The binder covers a largely hydrophobic surface on a Ceetrepovirus minor tail protein, running from the target's N-terminal strand across a helix to a neighbouring strand and loops. The binding effects described here, like the structures, come from computation rather than measurement.

Target: MNIEIREADGFEPDGAPYWKAGNSNPRVVARDGGIYFVDIPLPVKDTETAREVFSASLSAAAFLQRDGDL

Starting binder: SAETLTIDLDFLAALIEEVDDADEDPDEADVDELDDVLDRLDEDDSPEDRRRALALMFRILSYPPKSGGGNKKIVRLMVKYLNIIRRRAAQ

This is the structural model for those sequences.
Amino acid sequence: MNIEIREADGFEPDGAPYWKAGNSNPRVVARDGGIYFVDIPLPVKDTETAREVFSASLSAAAFLQRDGDL
Amino acid sequence: SAETLTIDLDFLAALIEEVDDADEDPDEADVDELDDVLDRLDEDDSPEDRRRALALMFRILSYPPKSGGGNKKIVRLMVKYLNIIRRRAAQ
Repeated sequence: MNIEIREADGFEPDGAPYWKAGNSNPRVVARDGGIYFVDIPLPVKDTETAREVFSASLSAAAFLQRDGDL
Repeated sequence: SAETLTIDLDFLAALIEEVDDADEDPDEADVDELDDVLDRLDEDDSPEDRRRALALMFRILSYPPKSGGGNKKIVRLMVKYLNIIRRRAAQ
């Protein structure tokens, strides 16, 4: 099964990039060297959401690595 | 541009049920175990360590810290994971 590490889907009002983790509002935000979840139902209860959260989180981590926030 | 990783996610359904049933939040021991698993994976690639790393990352991600400070530790470990997988894909 493939997971995509991808470019940001958009930006929060303050300029922080985000990656969608589901339909509509669920997303992962990279800010201040950390990963933040917005509107993600926790704990995650289905495999499709889990895949999307994982893909978005890995994409955010990859962004933070490139931005020098290790 | 996109980077595609092949990851075995078929076991995620079982992990989700285990996390959903657990009463305990992840703690520093889970973070330390993930770091140890990643060290083993970096040294000797195995399907068991790949799955254990994914399980621990998913467990930690499913219970983000209320303060936000702990998100930085998971980021470093996720980057460590990515670097291992990227290096092996390049071989």

In the starting model, binder strand 1 pairs with target Met1 to Ile5, while binder helices 1, 3 and 4 surround the target helix bearing Phe54. Every substitution is in the binder, and each mutant is built from and compared with the incumbent, the best design so far.

## Mutant 1

What is your best estimate: does p.Ile16Val + p.Ser62Val strengthen, weaken or preserve binding?

Result: Preserves it, by this estimate, so the starting design stays. In helix 1, the shorter Val16 loses target Ala50 but keeps Lys45, Asp46 and Thr47. In helix 3, Ser62 only grazes target Leu42, whereas Val62 meets Val44. The loss and gain may cancel.

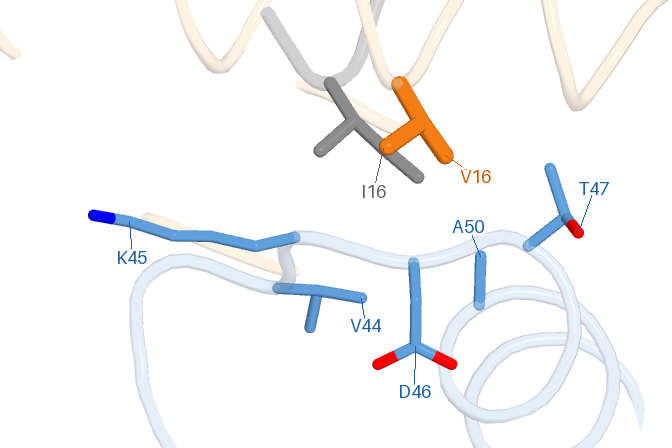
p.Ile16Val near target Lys45, Thr47 and Ala50, with the old side chain gray, the new one orange and target residues blue. Dashes in these pictures mark polar contacts in a single prediction; the text counts only contacts that most of the models share.

## Mutant 2

Does p.Thr6Asp + p.Val79Ala weaken or strengthen the binder's grip?

Result: Strengthens it, the prediction says, and both substitutions carry forward. On strand 1, Asp6 trades threonine's hydrogen bond to target Asn2 for one to the Met1 backbone. In helix 4, Ala79 keeps target Gln65 but gives up Ala61 and Leu70. A smaller side chain may seat the helix more comfortably, though either change could be responsible.

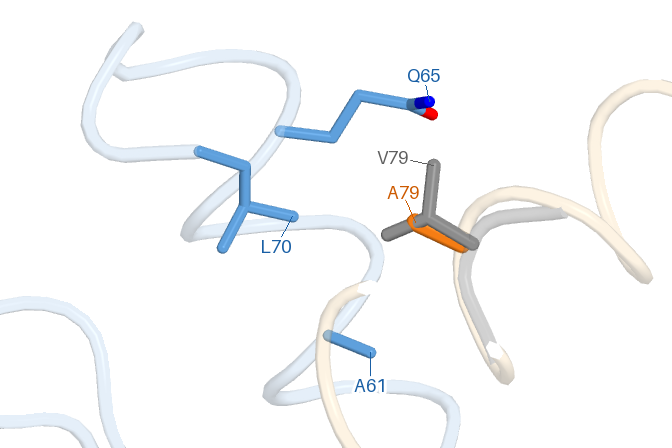
p.Val79Ala beside target Ala61, Gln65 and Leu70.

## Mutant 3

With p.Glu3Arg + p.Ile16Val + p.Val75Gly, is binding tightened or loosened?

Result: Greatly loosened in the prediction. Arg3, just before strand 1, keeps its backbone bond to target Ile5 but loses the packing there. Val16 again loses target Ala50. In helix 4, Val75 rests against target Gly34, Ile35, Ala61 and Leu70, a patch glycine hardly reaches. Glycine also destabilizes helices, making it a plausible culprit.

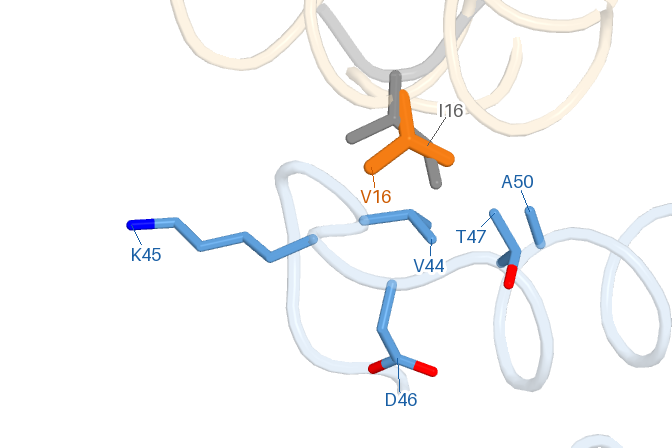
p.Ile16Val beside target Lys45, Asp46, Thr47 and Ala50.

## Mutant 4

True or false: p.Leu54Ala + p.Leu61Tyr would cost some binding.

Result: True, predicted binding falls. Both sites lie in helix 3. Ala54 still touches target Phe54, with less hydrophobic surface to offer. Tyr61 adds target Val53 and Phe54 to leucine's partners, Phe37 and Ser57. The extra contacts bring no net benefit, perhaps because the ring crowds the site.

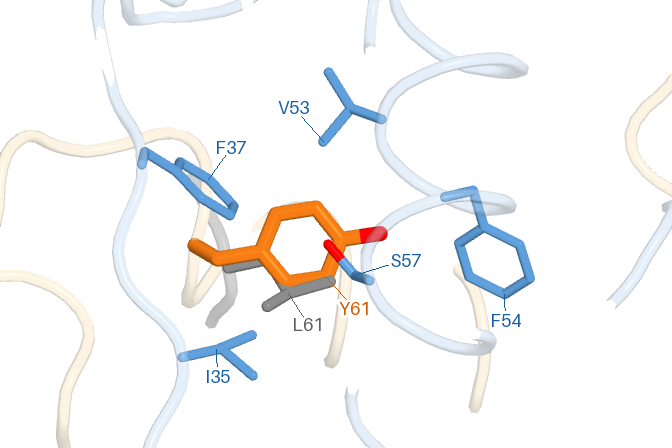
p.Leu61Tyr among target Phe37, Val53, Phe54 and Ser57.

## Mutant 5

Would dropping p.Leu12Trp + p.Ile16Tyr + p.Gly69Phe from the panel mean missing a better binder?

Result: No, predicted binding declines. In helix 1, Trp12 gains target Asp46 and Ala50 but loses Met1, Arg51 and Phe54, while Tyr16 keeps only Lys45. In helix 4, Phe69 loses glycine's faint contact with target Tyr36. The rings seem to fit poorly where aliphatic side chains sat.

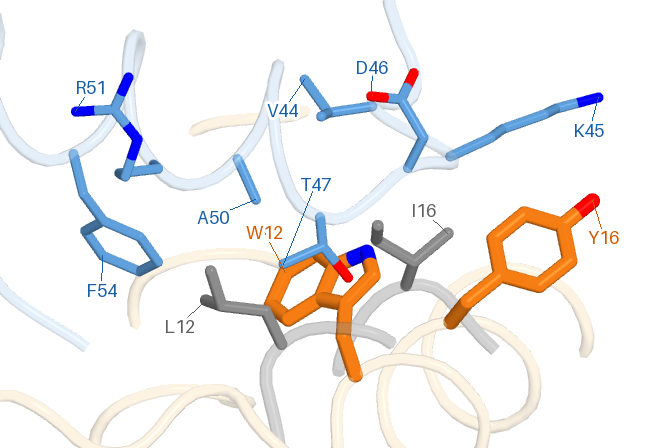
p.Leu12Trp + p.Ile16Tyr near target Lys45, Thr47, Ala50 and Phe54.

## Mutant 6

Would you estimate that p.Ile7Thr + p.Leu54Ile strengthens, weakens or preserves binding?

Result: Weakens it greatly, by this estimate. On strand 1, Thr7 keeps the backbone bond to target Met1 and the contact with Ile3, while Ile54 still meets target Phe54. These contacts do not explain the drop. A hydroxyl in a greasy site, or β-branching within helix 3, might.

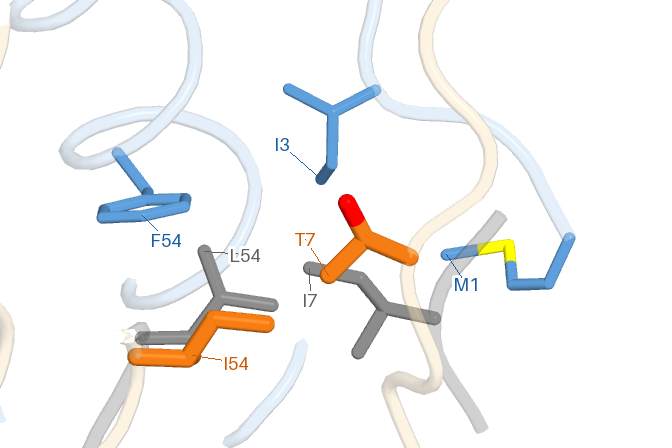
p.Ile7Thr + p.Leu54Ile with target Met1, Ile3 and Phe54.

## Mutant 7

Is the grip weaker or stronger with p.Leu5Glu + p.Leu12Phe + p.Gly70Trp?

Result: Weaker, as modelled. Glu5 preserves strand pairing with target Ile3 but brings charge to a hydrophobic neighbourhood. Phe12 exchanges target Thr47 for Ala50. In helix 4, Trp70 forfeits glycine's backbone hydrogen bond to target Tyr36 and finds no lasting partner. Any of these could contribute.

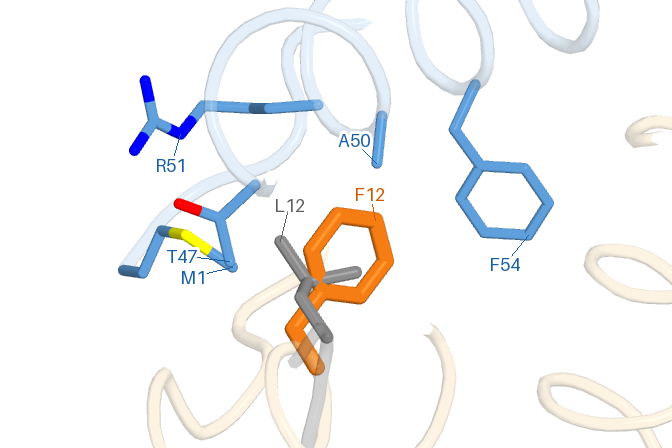
p.Leu12Phe among target Met1, Thr47, Ala50, Arg51 and Phe54.

## Mutant 8

Does p.Leu9Phe + p.Gly68His tighten or loosen binding?

Result: Loosens it, going by the model. In helix 1, Phe9 keeps target Met1 and swaps Thr47 for Ile3 and Phe54, while binder Leu12 loses Met1, suggesting that the ring displaces its neighbour. In helix 4, His68 loses glycine's slight touch on target Tyr36.

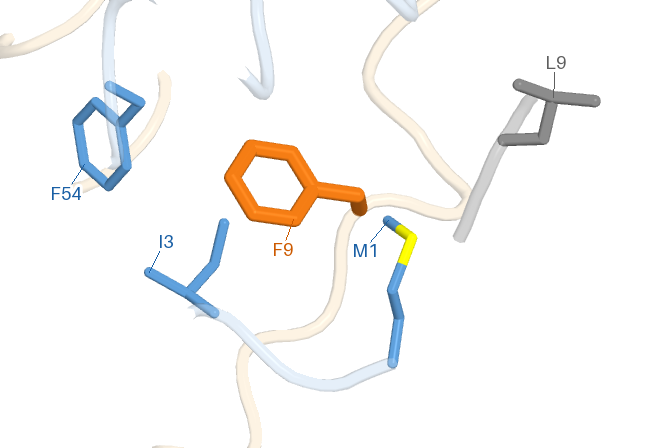
p.Leu9Phe near target Met1, Ile3 and Phe54, with the old binder laid onto the new pose.

## Mutant 9

True or false: p.Leu9Ala + p.Val75Ala would cost some binding.

Result: False; predicted binding improves, and this becomes the incumbent. Ala9 keeps only target Met1, and Ala75 only target Ile35. Meanwhile binder Asn71 settles against target Ile35 and Tyr36. Trimming may let the helices sit better, with Ala75 retaining a methyl group and a helical preference that glycine lacks. Neither substitution is tested alone.

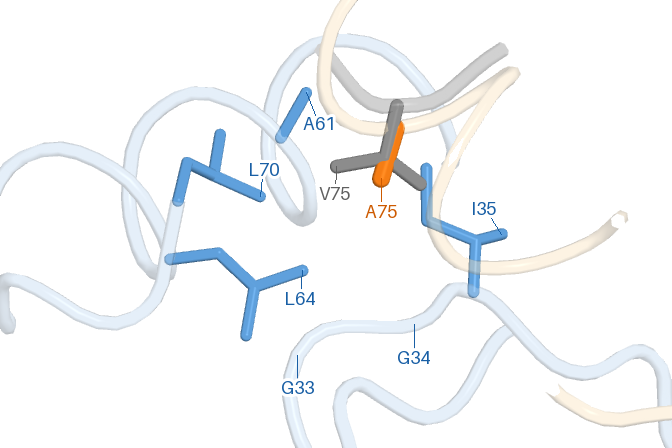
p.Val75Ala beside target Gly34, Ile35, Ala61 and Leu70.

## Mutant 10

Would leaving out p.Leu5Val + p.Ala14Arg + p.Asn71Arg mean missing a better binder?

Result: Yes, it is predicted to bind better, and all three carry forward. Val5, well suited to a strand, keeps the pairing with target Ile3 and adds contact with Ile5. Arg14 in helix 1, like the alanine, has no steady target partner. In helix 4, Arg71 gives up asparagine's hydrogen bonds and packing with target Ile35 but stays against Tyr36. Binder Leu54 and Met57 also engage target Phe54, so the gain may be distributed.

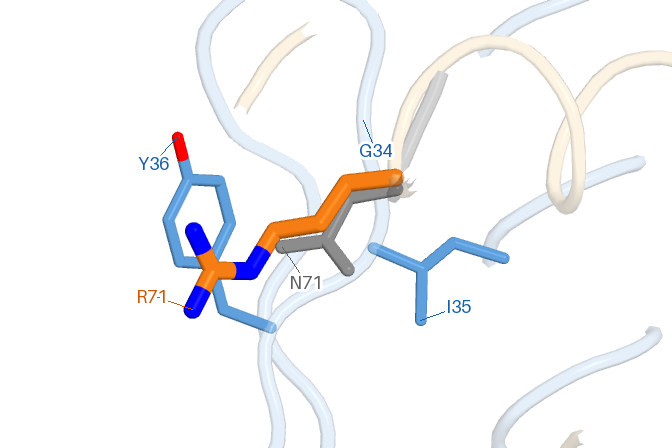
p.Asn71Arg beside target Gly34, Ile35 and Tyr36.

## Mutant 11

By your estimate, is binding strengthened, weakened or preserved by p.Tyr63Gly + p.Ala75Asp?

Result: Greatly weakened, by this estimate. Removing the ring at loop position 63 loses target Pro43, and neighbouring binder Pro64 loses target Phe37 and Leu42. Asp75 hydrogen-bonds to the target Ile35 backbone, but places charge against hydrophobic Ile35 and Leu70. Both a looser loop and the cost of shielding that charge from water could matter.

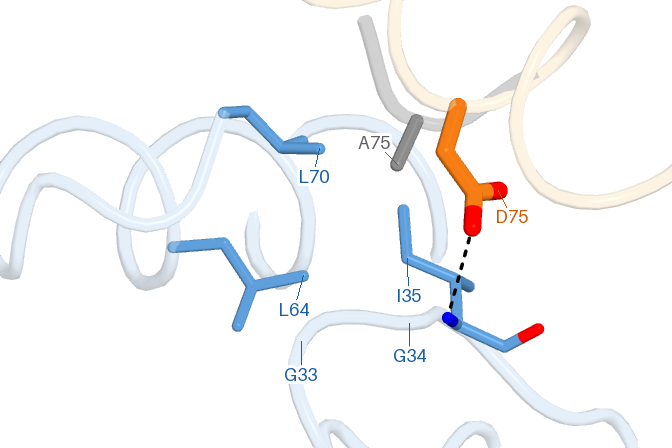
p.Ala75Asp near target Ile35, Leu64 and Leu70.

## Mutant 12

Would p.Asp20Ala + p.Met78Phe weaken or strengthen the grip?

Result: Neither; the predicted grip is essentially unchanged, and the incumbent stays. In helix 1, Ala20 loses the salt bridge to target Lys45, which therefore seems dispensable. In helix 4, Phe78 keeps target Ser57 and Leu58 but loses methionine's contact with Phe54.

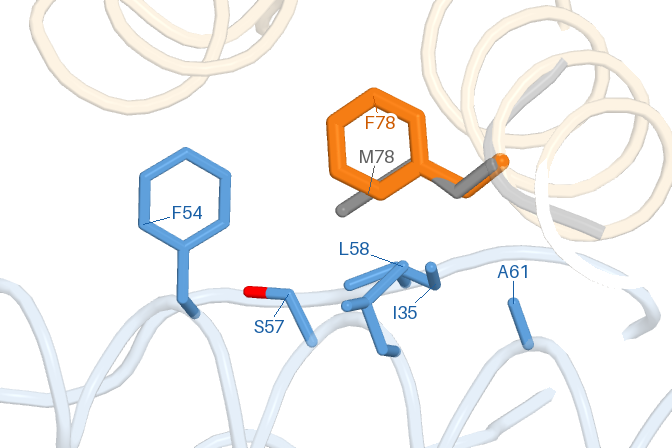
p.Met78Phe beside target Phe54, Ser57 and Leu58.

## Mutant 13

With p.Ala75Val + p.Ala79Ile, is binding tighter or looser?

Result: Looser, according to the prediction. Val75 reaches beyond target Ile35 to Gly34, Ala61 and Leu64, and Ile79 beyond Gln65 to Ala61 and Leu70. Yet binder Arg76 loses target Leu70. Together with mutants 2 and 9, this suggests that β-branched bulk suits this face of helix 4 less well than alanine, despite touching more.

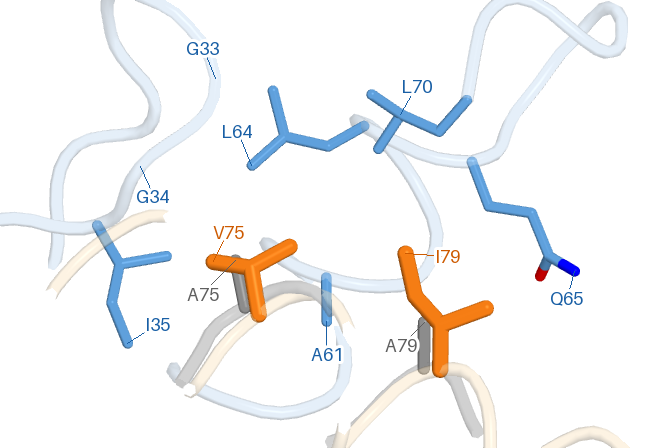
p.Ala75Val + p.Ala79Ile facing target Ile35, Ala61, Gln65 and Leu70.

## Mutant 14

True or false: p.Lys72Arg + p.Met78Phe would cost some binding.

Result: False; predicted binding is retained, without displacing the incumbent. In helix 4, Arg72 rests against target Gly33, which lysine only brushes. Phe78 again loses target Phe54. Binder Asp20 also loses its salt bridge, once more without evident penalty.

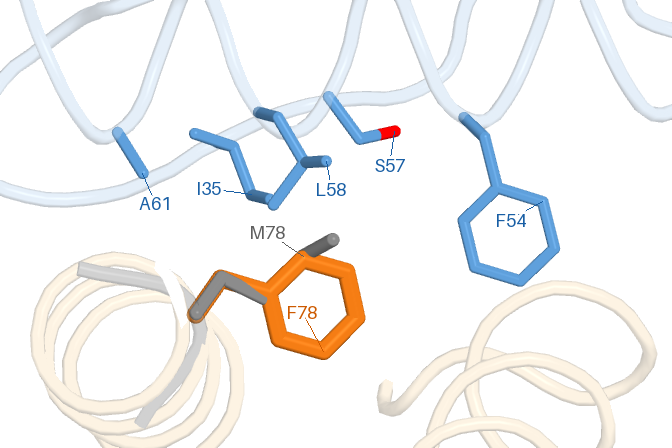
p.Met78Phe near target Phe54, Ser57, Leu58 and Ala61.

## Mutant 15

If p.Ile7Val + p.Val19Met + p.Ile74Val were set aside, would a better binder be missed?

Result: No, it is predicted to bind about the same. Val7 preserves the backbone bond to target Met1 and the packing with Ile3. Met19 in helix 1 merely skims target Pro43 and Val44, and position 74 in helix 4 makes no steady target contact either way. Valine resembles threonine in shape, so polarity or p.Leu54Ile, rather than lost size, probably explains mutant 6.

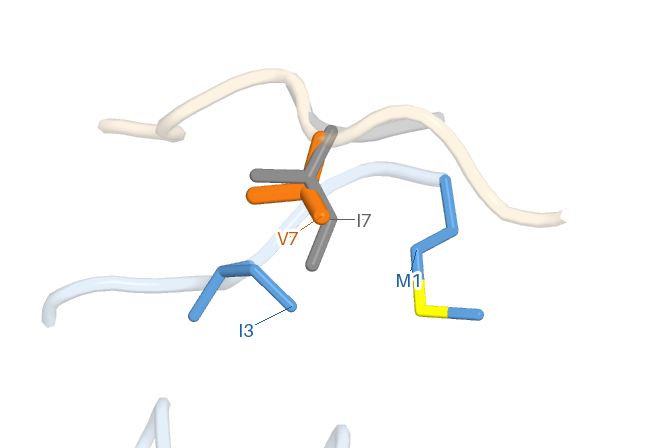
p.Ile7Val beside target Met1 and Ile3.

## Mutant 16

What is your estimate for p.Ile7Val + p.Met78Phe: stronger, weaker or preserved binding?

Result: Preserved, by this estimate. Val7 again holds target Met1 and Ile3, and Phe78 holds Ser57 and Leu58. Both sites appear to tolerate these hydrophobic exchanges, even with binder Asp6 losing its bond to target Met1.

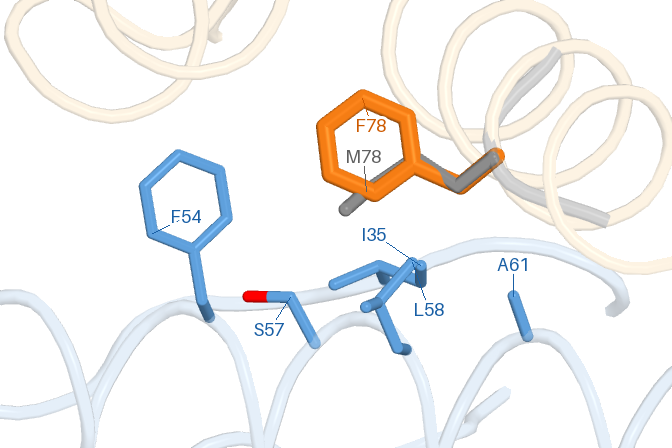
p.Met78Phe among target Ile35, Phe54, Ser57 and Leu58.

## Mutant 17

Does p.Val5Tyr + p.Leu61Met weaken or strengthen the grip?

Result: Neither, as modelled, so the incumbent stands. Tyr5 keeps valine's pairing with target Ile3 and contact with Ile5. Met61 loses target Ser57 but retains Phe37 and Phe54. Its flexible chain may adapt to this aromatic site better than the tyrosine of mutant 4.

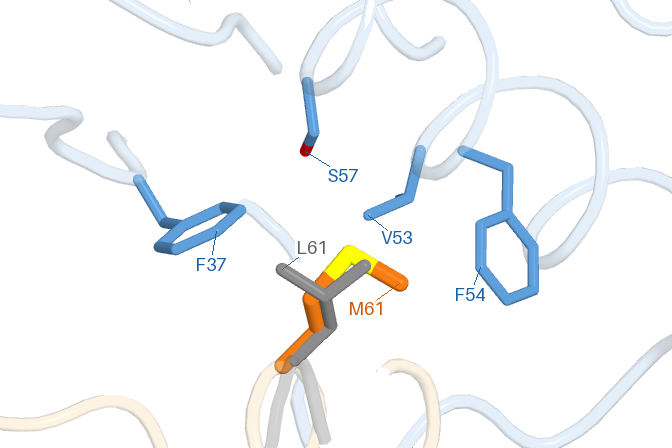
p.Leu61Met among target Phe37, Phe54 and Ser57.

## Mutant 18

Is binding tightened or loosened by p.Asp6His + p.Ile16Ala?

Result: Loosened, by the look of the prediction. His6 keeps the bond to the target Met1 backbone, packs against that residue and bonds to Asn2, but lacks aspartate's charge. Ala16 retains only target Lys45, losing Asp46 and Thr47. Alanine may be too short here, though the two effects cannot be separated.

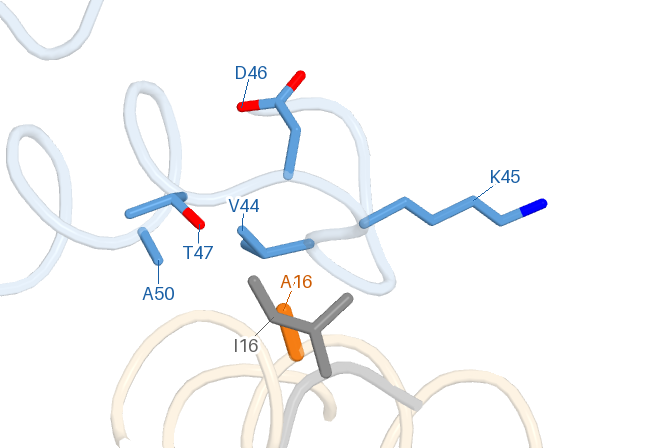
p.Ile16Ala beside target Lys45, Asp46 and Thr47.

## What the target wants

The best design is mutant 10, with a confidently modelled interface and far better predicted binding than the start. It carries p.Leu5Val + p.Thr6Asp + p.Leu9Ala + p.Ala14Arg + p.Asn71Arg + p.Val75Ala + p.Val79Ala.

Final binder: SAETVDIDADFLARLIEEVDDADEDPDEADVDELDDVLDRLDEDDSPEDRRRALALMFRILSYPPKSGGGRKKIARLMAKYLNIIRRRAAQ

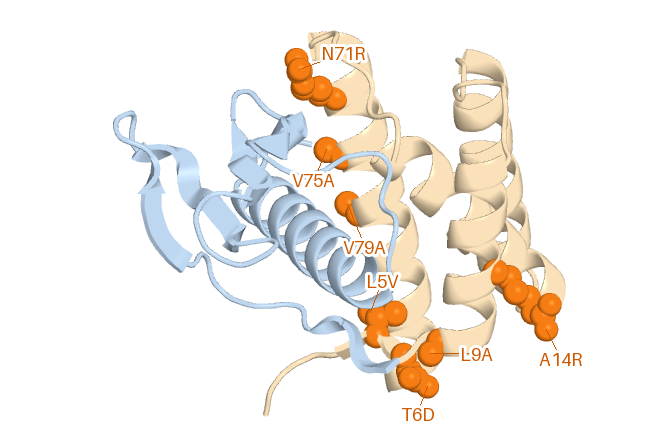
The final complex, target pale blue and binder pale orange, with side chains that differ from the start as orange spheres.

The predictions favor a binder strand paired with target Met1, Ile3 and Ile5, with valine or tyrosine at 5, aspartate at 6, and isoleucine or valine at 7. They favor medium aliphatic side chains at binder 12 and 16, near target Thr47. Around target Phe54, they favor leucine at 54, leucine or methionine at 61, and methionine or phenylalanine at 78. Binder Tyr63 and Pro64 cover target Pro43, Leu42 and Phe37, while Arg71 meets target Tyr36.

At binder 9, 75 and 79, the predictions favor alanine over larger residues that make more contacts. Since substitutions always come in groups, the cautions are also inferences: avoid aromatic rings at 9, 12 and 16, alanine at 16, bulky replacements for glycines 68 to 70, acidic or polar residues at 5 and 7 respectively, and glycine or aspartate at 75.